# Side-chain replacements in a nanobody directed at a DUF1918 protein

The site studied on this DUF1918 domain-containing protein from Microbacteriaceae posed a mixed chemical problem. Aliphatic and aromatic side chains lay among charged residues, glutamines and exposed loop backbone, so a binder had to cover nonpolar surface without stranding polar groups.

Target sequence: MARIHIKRLAELKAGDQLIAVDGQKRHTPLTVQDPLGYIGAGDVQGVRFVPPAGSELDWVFYPGQMDGQDMEVERPE

Starting nanobody (VHH) sequence: DVQLQASGGGSVQAGGSLRLSCVASQNIYRFNALGWYRQVPGSQRERVALIHLDKITYAGSVEGRFTISRDNAKNSIYLQMNNLKPEDSAVYYCRAQGFFDYWGQGTQVTVSS

In silico complex, binder last:
């Protein structure tokens, strides 16, 4: 496991765990399911995360929502 | 950390209108689900209105009467409630969901016959 800090969603890889954003830690990290790529039939790109247990919502974030923030990531080997 | 402050509740007669506001302490653009929920004592909290990935949905019981909206510049979420009924009486909570999940403290809505 490697702990890294990134500023762009495009740096995420499948299996990465997003631990914290701007120094604020999540109780359960969000796991990247699909790295930055096209979502659905449109030309919009996002990163899909594995939905946390109990969530009924699609967990997709777009660069405009997240880029520029300090994202603390734990990367499996 | 994000604080959500809900306001705009009160007492109105059936058929009346209220507008609820929820002000966030941080930029709401960063959340991909924003919603209003309501609860009466002894019942489960129910979703009333949701903005999720730019799509808006409503509970069937309020569709056509309630309108959710957002103002990113003011970090605010709104619920316009028209043609209110006694069964709409509840504490209304705003919610902002993203990397973190935040709830407002609630605002009471009371609709009299």
């Amino acid at each position: 496991m490697a702990r890294i800090h990134i500023k762009r969603l495009a740096e995420l890889k499948a299996g990465d765990q997003l631990i914290a954003v701007d120094g604020q830690k999540r109780h359960t990290p969000l796991t990247v399911q699909d790295p930055l790529g096209y979502i659905g039939a449109g030309d919009v790109q996002g990163v899909r995360f594995v939905p946390p247990a109990g969530s009924e919502l699609d967990w997709v974030f777009y660069p405009g929502q997240m880029d520029g923030q300090d994202m603390e990531v734990e990367r499996p080997e | 950390d994000v604080q959500l402050q809900a306001s705009g509740g009160g007492s109105v007669q059936a058929g009346g209108s209220l507008r609820l506001s929820c002000v966030a302490s941080q930029n709401i653009y960063r959340f991909n689900a924003l919603g209003w929920y309501r609860q009466v004592p002894g019942s489960q909290r129910e979703r009333v209105a949701l903005i999720h990935l730019d799509k808006i949905t409503y509970a069937g019981s309020v569709e056509g009467r309630f309108t959710i909206s957002r103002d990113n510049a003011k970090n605010s979420i709104y619920l316009q409630m028209n043609n209110l009924k006694p069964e709409d009486s509840a504490v209304y909570y705003c919610r902002a969901q993203g990397f973190f999940d935040y709830w407002g403290q609630g605002t009471q809505v009371t609709v009299s016959s």

Residues were numbered sequentially along each chain rather than by an antibody scheme. All structures and binding outcomes came from computation, and none was measured.

In the starting model, the binder's CDR3 residues F99 and F100 covered parts of the target between L18 and L30. CDR2 met target L57, D58 and Y62, while CDR1 reached target V60, F61, G64, Q65 and Q69. Binder framework residue R47 formed a salt bridge with target E56. Each round was built on and compared with the reference, the leading design at that point.

## Round 1: N32D/G98N

With N32D in CDR1 and G98N in CDR3, the modelled interface deteriorated sharply. Binder N32 had hydrogen-bonded to the target's V60 backbone and rested against F61, while G98 had only grazed target W59 and F61. The variant could not be placed reliably. Aspartate lacks asparagine's side-chain donor, and any replacement of glycine adds bulk, so either change could have been responsible.

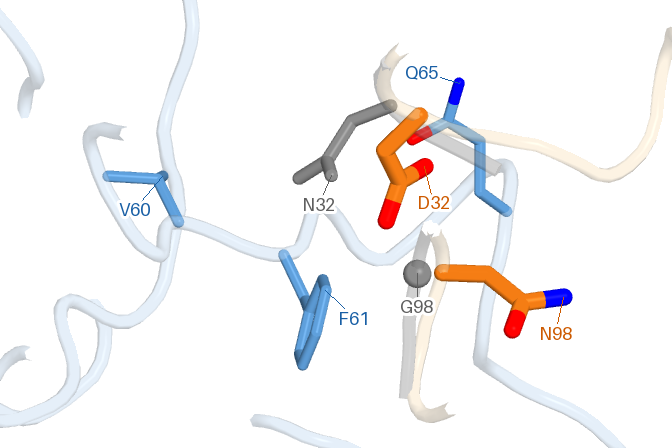
N32D/G98N near target V60, F61 and Q65, with old side chains in gray, new ones in orange and target residues in blue. These views use one predicted model apiece and draw its polar contacts as dashes; the text goes by what most predictions agree on, which may be fewer bonds.

## Round 2: F31Q/F99M

Pairing F31Q in CDR1 with F99M in CDR3 improved the modelled interface greatly, and the variant became the reference. Binder position 31 remained marginal to target Q65. M99 kept the phenylalanine's contacts with target L18, V21 and L30 and its backbone hydrogen bond to R26, but exchanged I19 and A20 for F49, F61 and M66. Flexible methionine plausibly reached further into this hydrophobic cluster than a rigid ring, although neither replacement was tested alone.

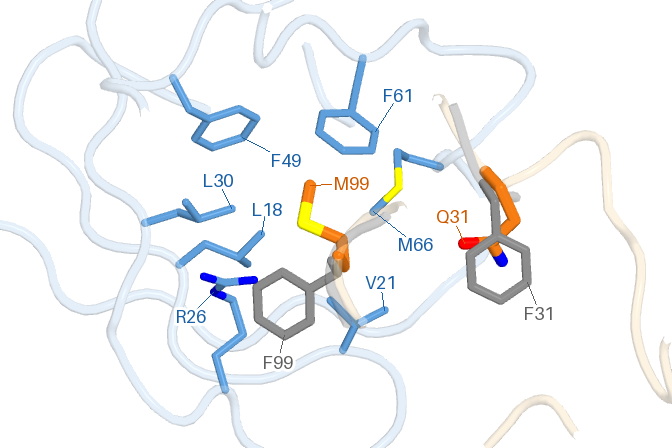
F99M and F31Q, shown with target L18, V21, R26, L30, F49, F61 and M66.

## Round 3: H52N

The modelled interface improved with H52N in CDR2, which was carried forward. Like histidine, asparagine contacted target L57 and hydrogen-bonded to the D58 backbone, though it no longer packed against D58. Binder N32 gained a bond to that same backbone, A33 reached target L57, and R47 regained its salt bridge with target E56. The smaller side chain may have let its neighbours settle closer.

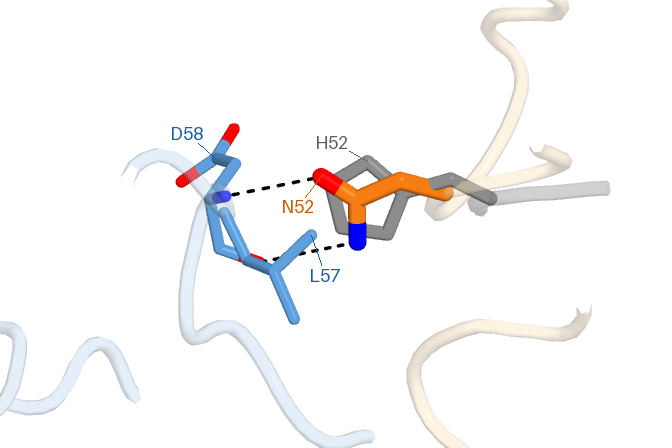
H52N beside target L57 and D58.

## Round 4: R30H/N32Y

The CDR1 pair R30H/N32Y caused a large deterioration in the modelled interface. Binder R30 had bonded to the target's Q65 backbone and lain against Q69, while N32 had bonded to the backbone at D58 and V60. No dependable binding geometry emerged for the variant. Histidine may have been too short or tyrosine too bulky, but their effects could not be separated.

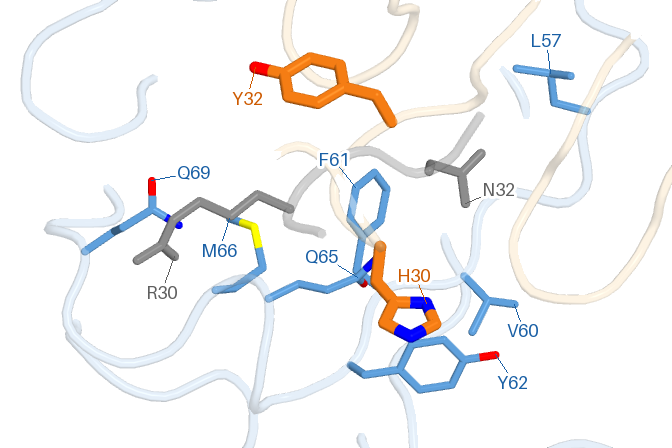
R30H/N32Y laid onto the earlier design's pose, with target L57, V60, F61, Y62, Q65, M66 and Q69.

## Round 5: F100L

After F100L in CDR3, the modelled interface deteriorated substantially. The phenyl ring had spanned target V21, Q24, K25 and R26, whereas leucine reached only Q24 and R26. Binder A33, L53 and Q97 also lost contacts, despite a new salt bridge from binder K55 to target D58. A broad, flat ring probably covered the aliphatic portions of these side chains better.

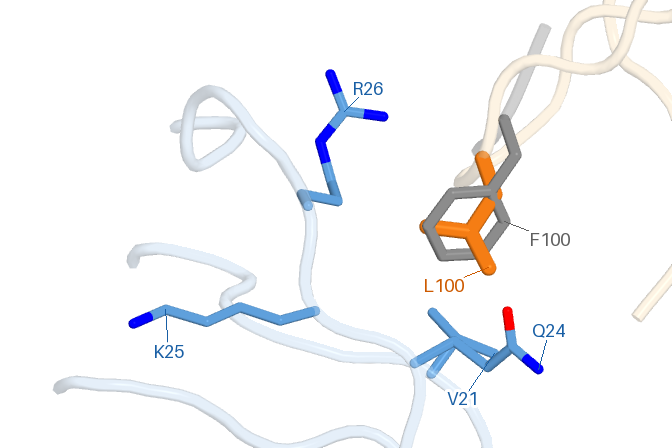
F100L with target V21, Q24, K25 and R26.

## Round 6: N52G

N52G in CDR2 led to a marked deterioration of the modelled interface. Glycine made no persistent contact with the target, giving up both L57 and the hydrogen bond to the D58 backbone. New bonds to target Q24 and Q65 elsewhere did not compensate. The gain in round 3 therefore seemed to require a compact side chain that could still hydrogen-bond.

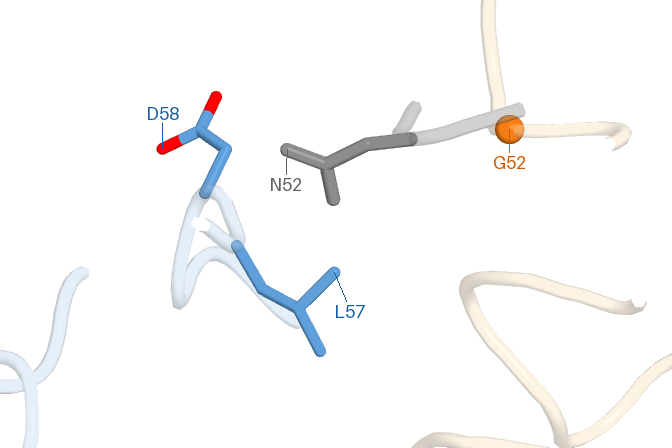
N52G next to target L57 and D58.

## Round 7: G98H

When G98H was introduced in CDR3, the modelled interface deteriorated strongly. Unlike glycine, histidine engaged target L57, W59 and F61 and formed hydrogen bonds with R26 and the D58 backbone. However, binder N32 lost its hold on target D58 and F61, and A33 lost L57. The ring appeared to compete with CDR1 for the same surface.

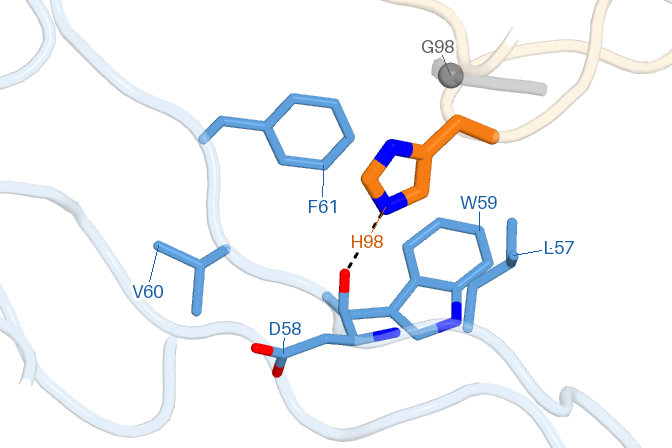
G98H among target L57, D58, W59, V60 and F61.

## Round 8: L53V/Y102D

Combining L53V in CDR2 with Y102D in CDR3 made the modelled interface deteriorate considerably. Valine retained leucine's contacts with target D58, V60 and Y62, while binder position 102 went from brushing target Q24 to having no stable partner. The binder's R47 salt bridge disappeared, M99 lost target F49, and F100 lost target V21. These indirect losses could not be assigned to either replacement.

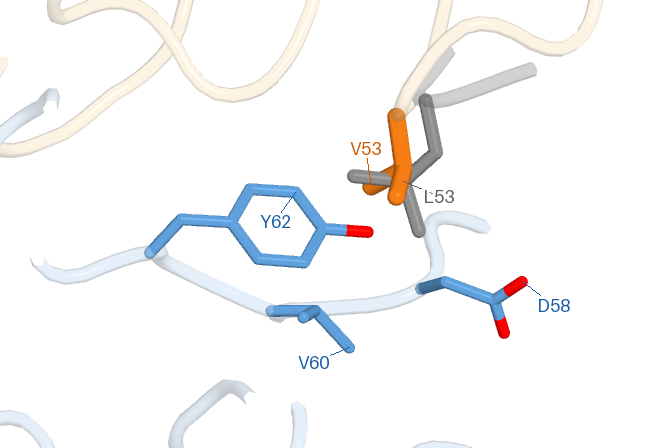
L53V with target D58, V60 and Y62.

## Round 9: L53N

L53N in CDR2 improved the modelled interface and joined the reference. Leucine had offered only nonpolar contact with target D58, V60 and Y62. Asparagine kept Y62 and hydrogen-bonded to the V60 backbone, while binder N32 relinquished its own bond there and N52 gained contact with target D58. An amide probably suited this exposed backbone better than a hydrocarbon did.

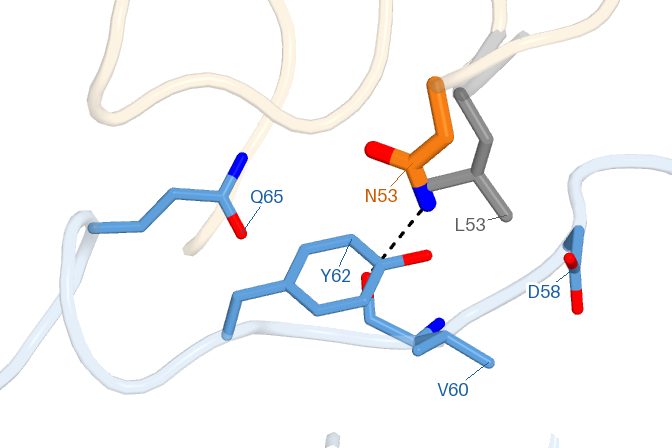
L53N near target D58, V60, Y62 and Q65.

## Round 10: L50P/N53Y

A severe deterioration of the modelled interface followed L50P/N53Y in CDR2. Binder L50 had rested on target L57, and N53 had supplied the bond to the target's V60 backbone. The variant's position on the target was too uncertain to interpret. Proline could have distorted the binder's strand, or tyrosine could have crowded the amide's site.

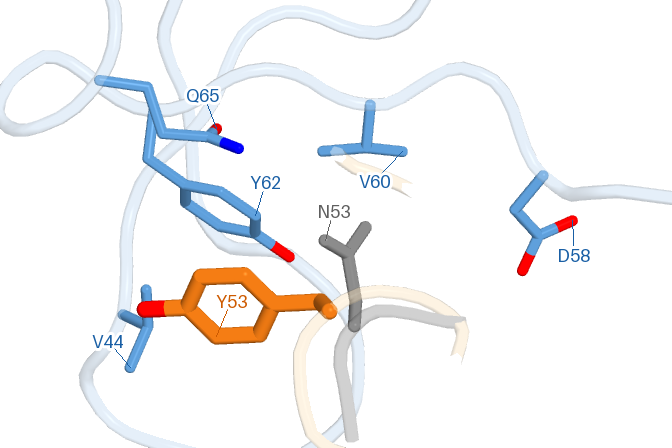
N53Y shown with target V44, D58, V60, Y62 and Q65.

## Round 11: Y29K

The modelled interface deteriorated steeply with Y29K in CDR1. Lysine preserved both the backbone hydrogen bond and the packing that tyrosine had made with target Q65. However, binder R30 left target Q69 for V21, D22 and Q24, while binder Q31 and L50 lost target Q65 and L57, respectively. Tyrosine may have helped to position the loop.

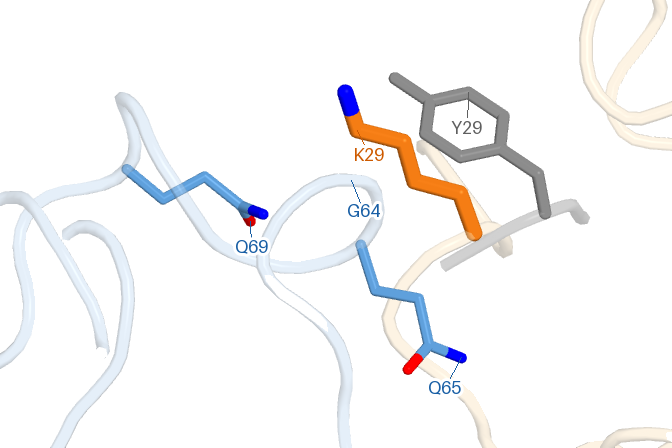
Y29K beside target G64, Q65 and Q69.

## Round 12: R30P/G98S

Under R30P in CDR1 and G98S in CDR3, the modelled interface deteriorated. Proline still touched target Q69 but lacked arginine's bond to the Q65 backbone, and binder Y29 and Q31 lost their backbone bonds to Q65 too. Serine gained contact with target W59 and a backbone bond to R26. The weakened CDR1 network may have outweighed these gains, though either replacement could have caused it.

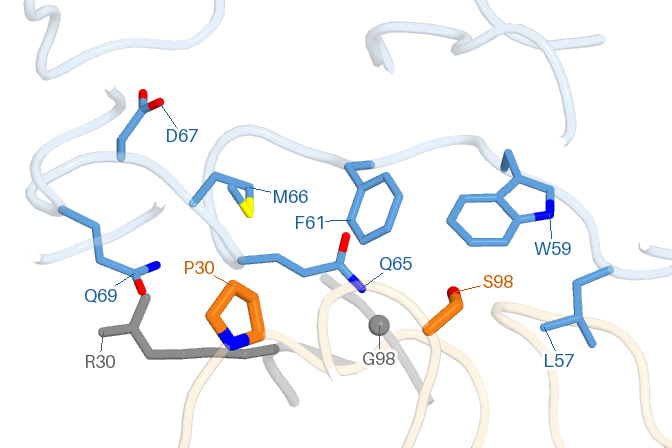
R30P/G98S with target L57, W59, F61, Q65, M66, D67 and Q69.

## Round 13: G98F

G98F in CDR3 produced a pronounced deterioration in the modelled interface. The ring settled against target F61, which glycine had scarcely reached, but binder Y29 and Q31 lost their bonds to target Q65, and R30 lost target Q69. As with histidine, bulk at this position seemed to come at the expense of CDR1.

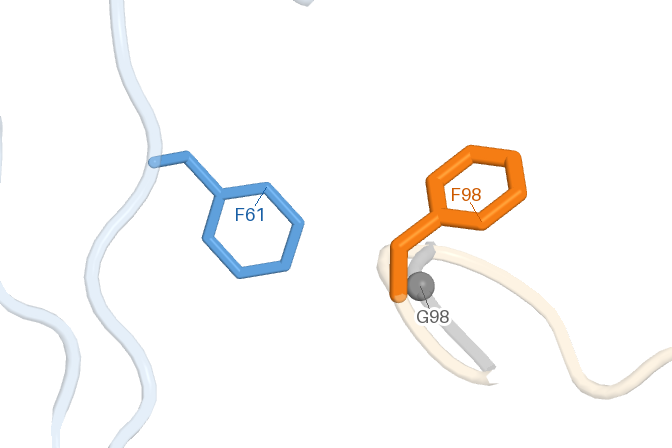
G98F next to target F61.

## Round 14: M99L

Although chemically conservative, M99L in CDR3 made the modelled interface deteriorate sharply. Leucine maintained contact with target L18, V21, F61 and M66 and the backbone bond to R26, but missed L30 and F49. No changes appeared elsewhere, suggesting that methionine's longer, unbranched chain was needed to fill the cluster.

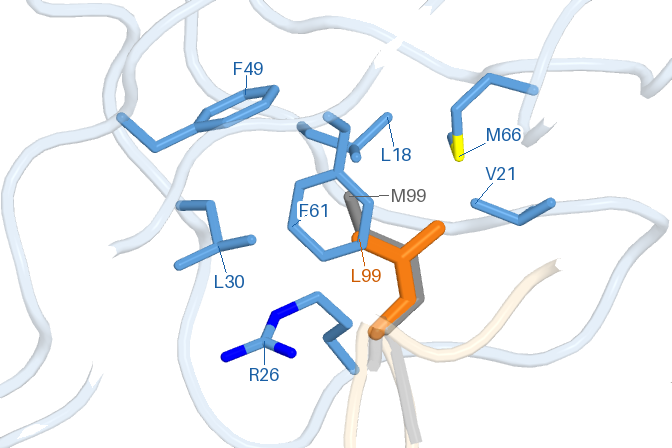
M99L among target L18, V21, R26, L30, F49, F61 and M66.

## Round 15: Y29F

With Y29F in CDR1, the modelled interface deteriorated. Phenylalanine reproduced tyrosine's contacts with target Q65, so the direct interactions did not explain the result. As in round 11, binder Q31 lost target Q65 and L50 lost target L57. The smaller penalty than for lysine suggested that the ring supplied part of tyrosine's contribution.

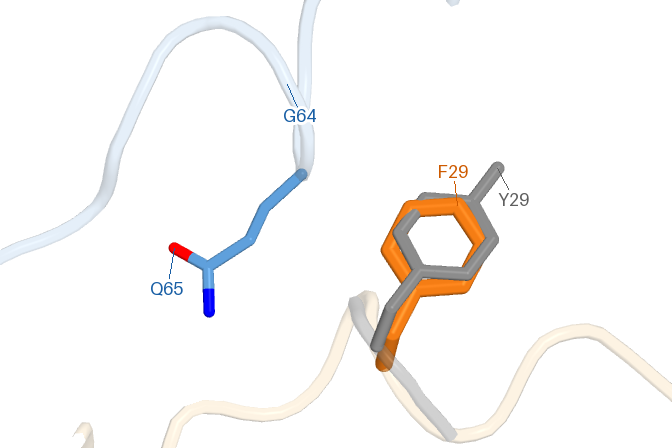
Y29F with target G64 and Q65.

## Round 16: F100K

For F100K in CDR3, the modelled interface deteriorated heavily. Of the ring's target partners V21, Q24, K25 and R26, lysine retained only Q24. Its positive charge may have been unwelcome beside target K25 and R26, but the similar result with neutral leucine pointed to lost coverage as a shared cause.

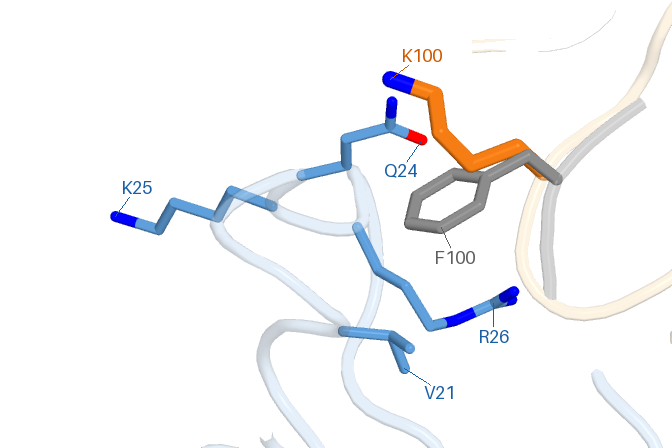
F100K near target V21, Q24, K25 and R26.

## The resulting design

The best design was the reference from round 9, F31Q/H52N/L53N/F99M. Its modelled interface was confidently predicted and greatly improved over the start.

Final sequence: DVQLQASGGGSVQAGGSLRLSCVASQNIYRQNALGWYRQVPGSQRERVALINNDKITYAGSVEGRFTISRDNAKNSIYLQMNNLKPEDSAVYYCRAQGMFDYWGQGTQVTVSS

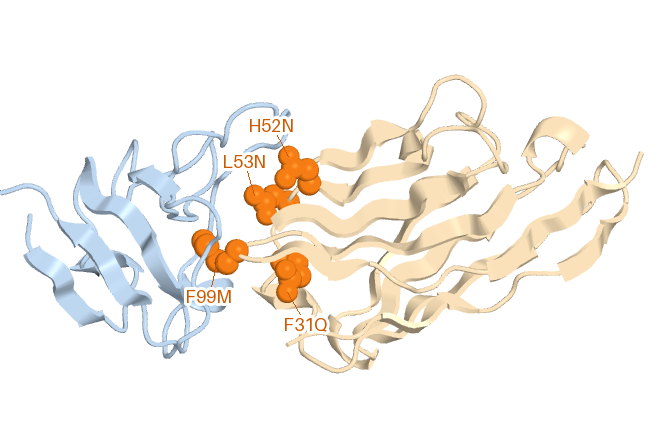
The whole final complex, with the target in pale blue, the binder in pale orange and the side chains that differ from the start as orange spheres.

## What the predictions favored at this site

Two CDR3 residues carried the hydrophobic contact. The predictions favored a long, flexible methionine at binder position 99, reaching target L18, V21, L30, F49, F61 and M66, and an aromatic ring at 100 across target V21 and Q24 to R26.

Along the target's D58 and V60 backbone, they favored compact amides at binder positions 52 and 53. N32 also bonded to this stretch, although it was only replaced in combination. In CDR1, tyrosine was preferred at 29, with R30 and Q31 completing the hydrogen bonds to target Q65.

The models argued against leucine at 99, leucine or lysine at 100, glycine at 52, and lysine or phenylalanine at 29. Binder position 98 was best left as glycine, since the rings tested there gained contacts of their own while CDR1 lost its contacts.